# Fitting a nanobody to endopeptidase La

How does a flexible loop grip a surface that mixes nonpolar side chains, charged groups and the backbone of a β-strand? This site on endopeptidase La, an ATP-dependent protease from Enterobacteriaceae, poses that problem to a nanobody. All structures and binding outcomes here are computed predictions, and none comes from an assay.

Target sequence: MDGDSASMAELCALISALANVPINQSIAITGSVDQFGRVQPVGGLNEKIEGFFTICQQRGLTGKQGVIIPAANVRHLSLSHELRQAVAENQFAIWAIDDITEALPMLTQLMWDGEGQTLRQTIQERIAQATQQETRHRFPWPLRWLGGTSSN

Starting nanobody: QVQLQESGGGLVQAGGSLRLSCAASGGTFGISIMAWFRQAPGKAREFAAGINVRDGSTDYEDSVKGRFTISRDNAKNTMYLQMNSLKPEDTAVYYCAAVDYILSRGFRSEDLYIYWGKGTQVTVSS

Predicted complex (target, then binder):
């Protein structure tokens, strides 16, 4: 992992905690992300994929399990015949991504931003509520929210 | 090992149509995503259209949406690009690309694709 890079798994766990949303436990994610949100390749990819696949087989393949990997690692894949068969039969999946925000809907069912309820909005609201509870006396309601009108 | 061969390129007048084909051979069972990329003279190669061969979902670069249609004949392991209302700006070498055993929410990154054809020239005259 490079000095300006972070684990995608750790970042997703942080986002889940900040937004108070669960992470899909059927999906593993490996790789790192740079300061621009771009996904970076990692070593040991094949071992990580095969290891998670083995765990999923022991628990029973559900058809909803899989691994998210960096797109730059796709050329490095060397998958076992058994794993390739499971993927072809839609019993296990390998997803490739270039940007961490591609993973968030798969793991949390919420987009990072855009229309509707998003992770970004949820986190912003939770931070604002926590700040308001700690500094209630310092942040009165805006006058426009109270229906304040000029008597014209 | 998967091999891809494009055909159907050529010279066409603006407003005309062409249909590109990409025949896949050699271990095609696991192919999951296929795409067309294009490279105009002096420019970087760019995504044009992509298809998930398992569920049929598609994606198009904005400048071609509504004019280009990607499709696949699973029985023949052949992908097509129907190009209508062609413009001089569509002049490029068109490359077929594919990957096996990999899904993606987006089709646009060149890094997704392991197998590439040699390309076919499309020239749109004004």

Numbering is sequential along each chain, without an antibody scheme. Each trial is compared with the reference, the best design so far. Mutations are always in the nanobody, in CDR3 unless noted, and the residues they contact belong to the target.

## L103->P

L103 lies against W95 and forms backbone hydrogen bonds with I94 and A96. Is L103->P predicted to strengthen or weaken the complex?

It weakens it greatly, leaving no reliable pose. Proline lacks an amide hydrogen and restricts the backbone, which probably prevents pairing with the target strand.

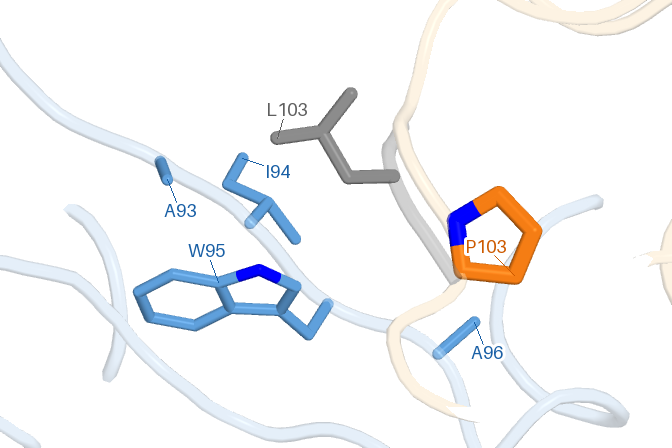
L103->P overlaid on the reference pose near target I94, W95 and A96, with the old side chain gray, the new one orange and target residues blue. Throughout, dashed lines are the polar contacts of just the one model drawn; the description keeps to bonds found in a majority of the models.

## I102->L/S109->G

I102 nestles among V74, L77 and I94, while S109 hydrogen-bonds to D98. Does I102->L/S109->G compromise predicted binding?

Yes, severely, and the nanobody cannot be placed with confidence. Leucine branches differently and glycine has no hydroxyl, so either could be responsible.

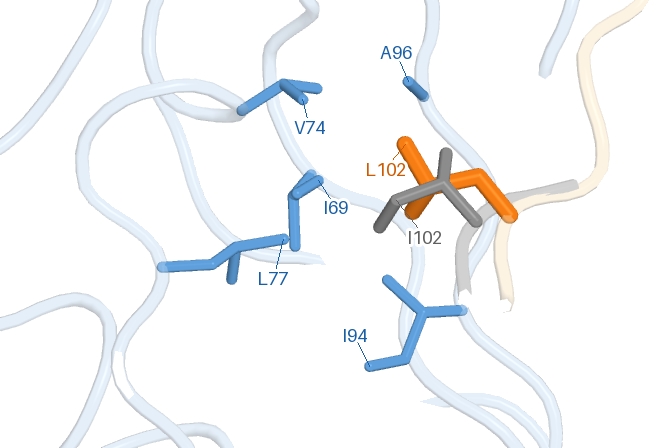
I102->L near target V74, L77 and I94.

## R105->K

R105 rests against M106. Is predicted binding lower or higher after R105->K?

Neither; it is essentially the same. Lysine makes no lasting contact, suggesting that touching M106 contributes little. The starting design remains the reference.

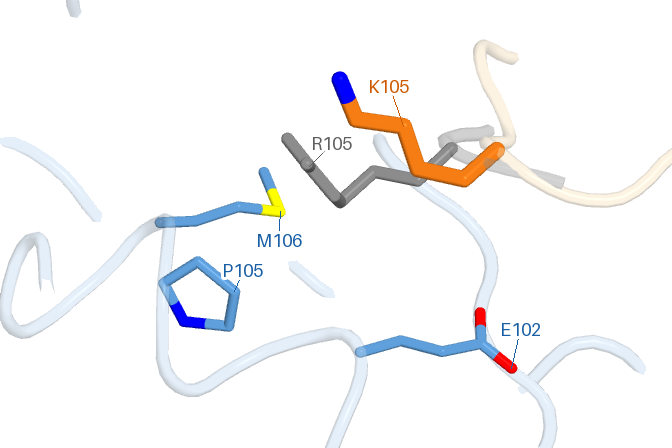
R105->K near target E102, P105 and M106.

## R54->K

In CDR2, R54 hydrogen-bonds to the backbone of V87. If the R54->K variant were built, would it be expected to outbind the reference?

Probably not; they would be even. Lysine only grazes A88 and N90, so the hydrogen bond appears dispensable.

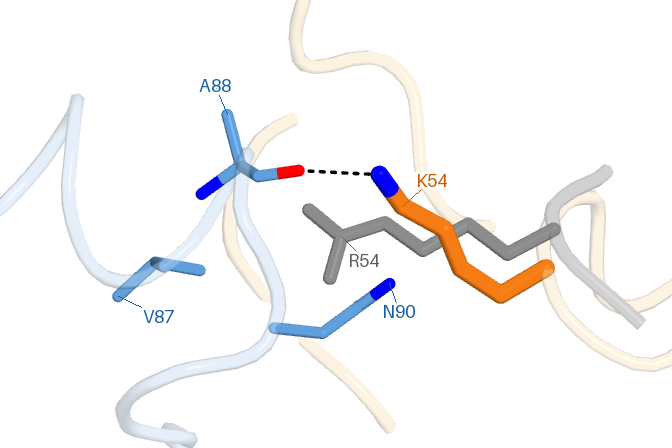
R54->K near target V87, A88 and N90.

## L103->S

L103 pairs with the target strand and leans on W95. Does L103->S improve predicted recognition?

Yes, and this variant becomes the reference. Serine touches A93 and W95 and keeps the backbone bond to I94, though not to A96. Nanobody I102 loses target L77, but nanobody D111 no longer sits close to the like charge of target D98. That relief may help, and a large nonpolar side chain seems unnecessary at 103.

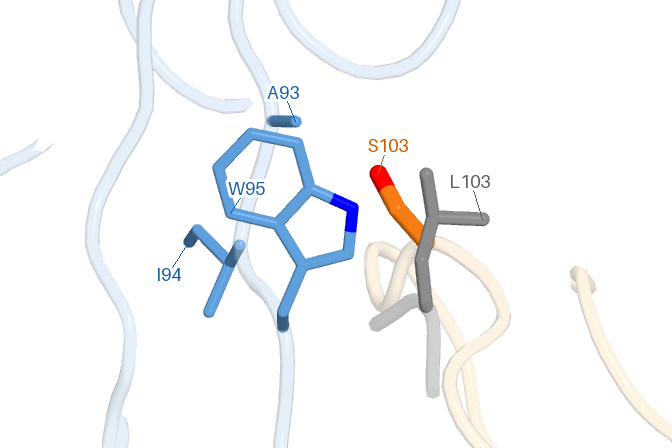
L103->S near target A93, I94 and W95.

## Y101->F/S103->K

Y101 lies against R84 and V87, while S103 touches A93 and W95 and bonds to the I94 backbone. Does Y101->F/S103->K strengthen or weaken the modelled complex?

It strengthens it, and both mutations carry forward. Phenylalanine keeps tyrosine's contacts without the hydroxyl. Lysine keeps serine's and restores the backbone bond to A96, while nanobody I102 regains target L77. Fuller strand pairing may explain the gain, but neither mutation can be credited alone.

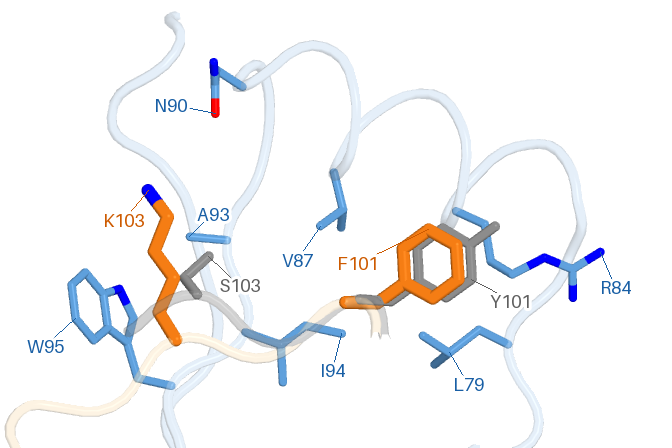
Y101->F/S103->K near target R84, V87, A93, I94 and W95.

## V99->P

V99 only brushes V74. Does V99->P compromise predicted binding?

Yes, it does. Proline has no persistent partner, and its neighbours shift: nanobody F101 gains target L77 and I94, and nanobody L112 gains A71, while nanobody I102 and I114 lose target L77 and R75, respectively. Valine may help shape the loop.

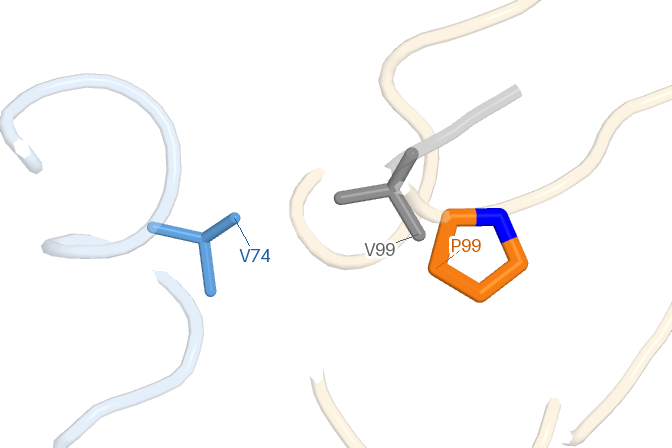
V99->P near target V74.

## R54->Y

In the current reference, CDR2's R54 hydrogen-bonds to the A88 backbone. Is computed binding lower or higher after R54->Y?

Lower. Tyrosine finds no stable contact. Since lysine also gave up a hydrogen bond without penalty, the bulky, rigid ring may be the problem.

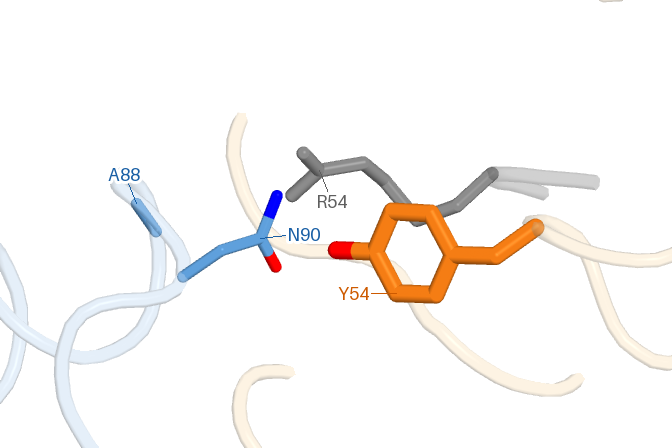
R54->Y near target A88 and N90.

## S104->P

S104 makes only light contact with A96 in this reference. Would an S104->P variant be expected to bind better?

Probably not; it would fall far short, and no dependable pose emerges. As at 103, proline likely distorts the stretch that follows the target strand.

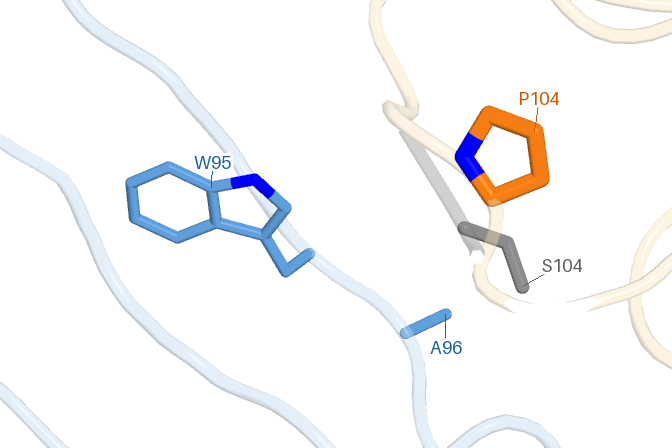
S104->P near target W95 and A96.

## G106->N

G106 has no regular partner on the target. Does G106->N improve predicted recognition?

Yes, and it joins the reference. Asparagine hydrogen-bonds to D98, which nanobody S109 also engages. A neutral amide donor suits this carboxylate and plausibly explains the gain.

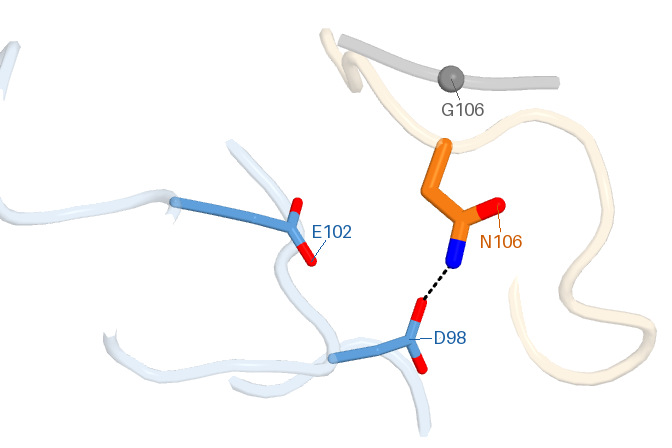
G106->N near target D98 and E102.

## I102->F

I102 sits among the nonpolar V74, L77 and I94. Does I102->F strengthen or weaken the predicted complex?

It weakens it sharply, and the pose becomes uncertain. Phenylalanine is also nonpolar, but its ring is probably too large or too flat for this space.

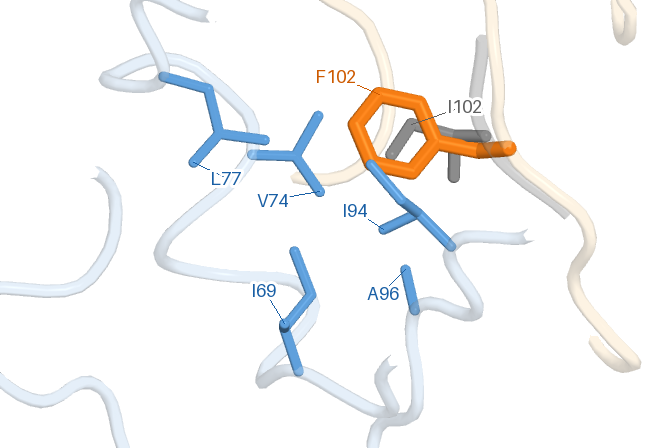
I102->F near target V74, L77 and I94.

## V99->I

V99 has just a glancing contact with V74. Does V99->I compromise modelled binding?

Yes, badly. Isoleucine presses more fully against V74, while nanobody R54 loses its hydrogen bond, by now made to target N90. These contacts do not explain so large a drop; as with proline, altered loop shape is a possibility.

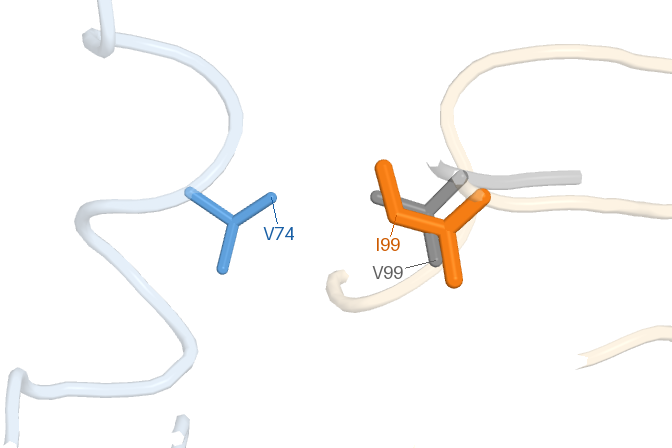
V99->I near target V74.

## K103->R

K103 lies along A93 and W95, with backbone bonds to I94 and A96. Is predicted binding lower or higher after K103->R?

Neither, so lysine stays. Arginine reproduces all these contacts, suggesting that either long, flexible, positive side chain serves.

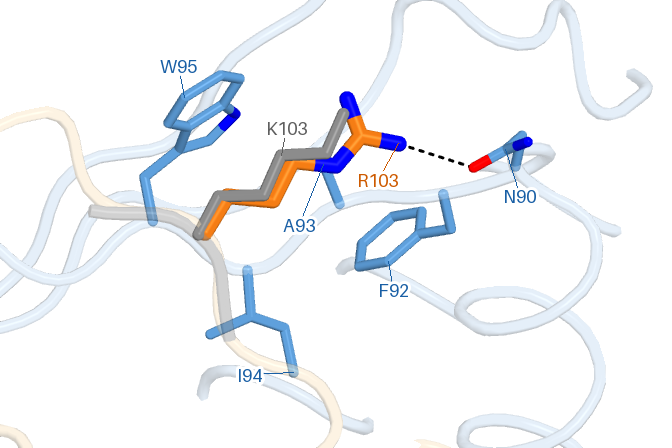
K103->R near target A93, I94 and W95.

## K103->V/L112->W

K103 pairs with the strand at I94 and A96, while L112 skims A71, V74 and A96. If built, would K103->V/L112->W be expected to outbind the reference?

Probably not; it would trail by a wide margin, with no trustworthy pose. Valine branches close to the paired backbone and tryptophan adds considerable bulk, but their effects cannot be separated.

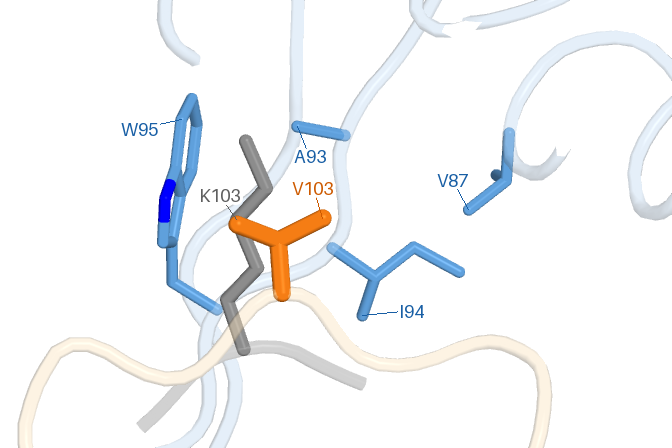
K103->V near target A93, I94 and W95.

## L112->T

L112 lightly contacts A71, V74 and A96. Does L112->T improve computed recognition?

No, recognition worsens greatly. Threonine keeps the same faint contacts, and nanobody D100 gains a salt bridge with target R84, but nanobody I102 loses target L77. Leucine may support the loop in a way that its direct contacts do not reveal.

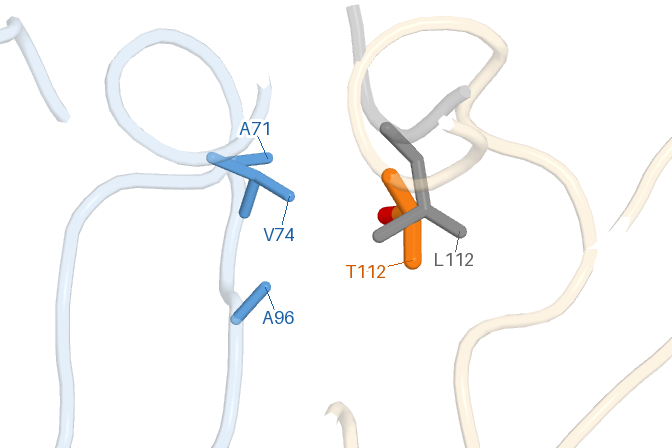
L112->T near target A71, V74 and A96.

## S104->N

S104 now hydrogen-bonds to the A96 backbone. Is S104->N predicted to strengthen or weaken the complex?

It weakens it. Asparagine keeps that bond and lies closer against A96. Nanobody F101 gains target L79, and nanobody K103 trades packing against target W95 for a backbone hydrogen bond to it. However, the nanobody's R54 and I102 lose target N90 and L77, and its D111 again approaches target D98. The larger side chain seems to nudge the loop out of place.

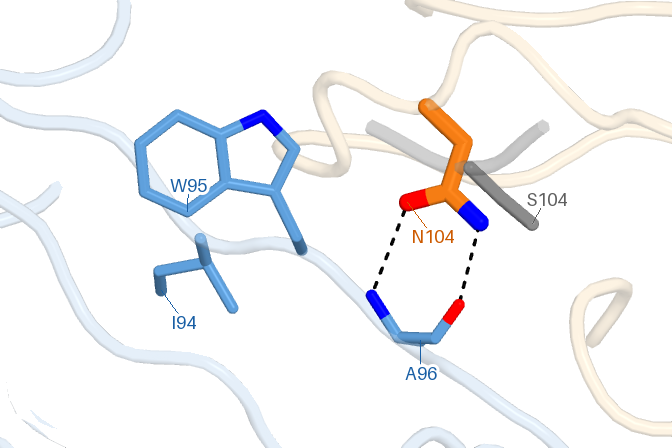
S104->N near target I94, W95 and A96.

## R54->M

R54 in CDR2 hydrogen-bonds to N90. Does R54->M compromise predicted binding?

No, it matches the reference, which keeps arginine. Methionine just brushes N90. Taken with lysine and tyrosine, this suggests that flexibility matters more here than charge or hydrogen bonding.

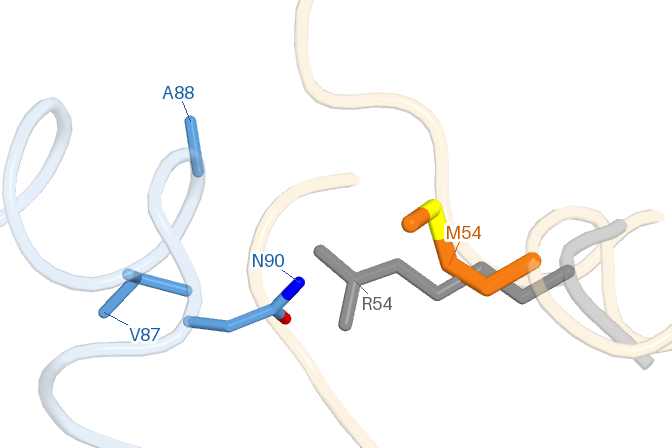
R54->M near target V87, A88 and N90.

## I102->R

I102 occupies the patch formed by V74, L77 and I94. Is modelled binding lower or higher after I102->R?

Much lower. The nanobody adopts a different pose, in which arginine bonds to the A96 backbone and forms a salt bridge with D98. A charged group likely cannot settle into the nonpolar patch, and the new bonds do not compensate.

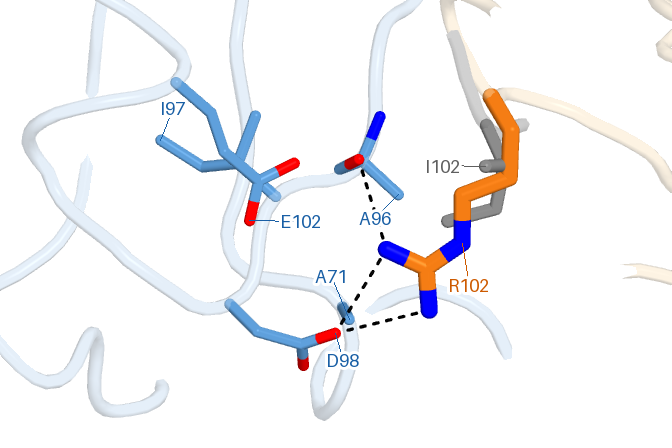
I102->R near target A96 and D98, with the reference overlaid on the variant's pose.

## Y101->F/L103->K/G106->N

Which design is best overall? The one carrying these three mutations, which has a confidently modelled interface and is predicted to bind far better than the start.

Final nanobody: QVQLQESGGGLVQAGGSLRLSCAASGGTFGISIMAWFRQAPGKAREFAAGINVRDGSTDYEDSVKGRFTISRDNAKNTMYLQMNSLKPEDTAVYYCAAVDFIKSRNFRSEDLYIYWGKGTQVTVSS

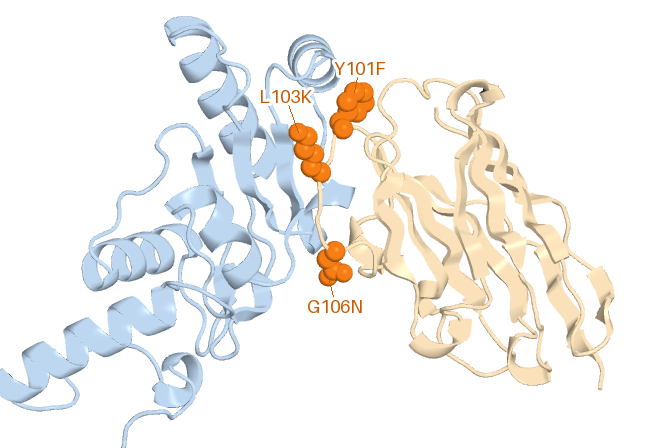
The whole final complex, with the target pale blue, the nanobody pale orange and side chains that differ from the start as orange spheres.

## What does this target want from a binder?

The predictions favor a CDR3 that pairs its backbone with target I94 and A96, presents isoleucine at 102 to target V74, L77 and I94, and lays an aromatic residue at 101 against target R84 and V87. Lysine or arginine suits 103, beside target A93 and W95, and a small serine suits 104. Neutral donors at 106 and 109 meet target D98, while nanobody D111 forms a salt bridge with target R75. Nanobody F29 and I114 add contacts with target A88 and V74, though neither was varied.

The predictions also favor keeping nanobody V99 and L112 despite their light contacts, whereas 54 accepts several flexible side chains and 105 accepts lysine. They argue against proline at 99, 103 or 104, phenylalanine or arginine at 102, tyrosine at 54, and probably an acidic group near target D98. An added contact is not enough if the rest of the loop loses its fit.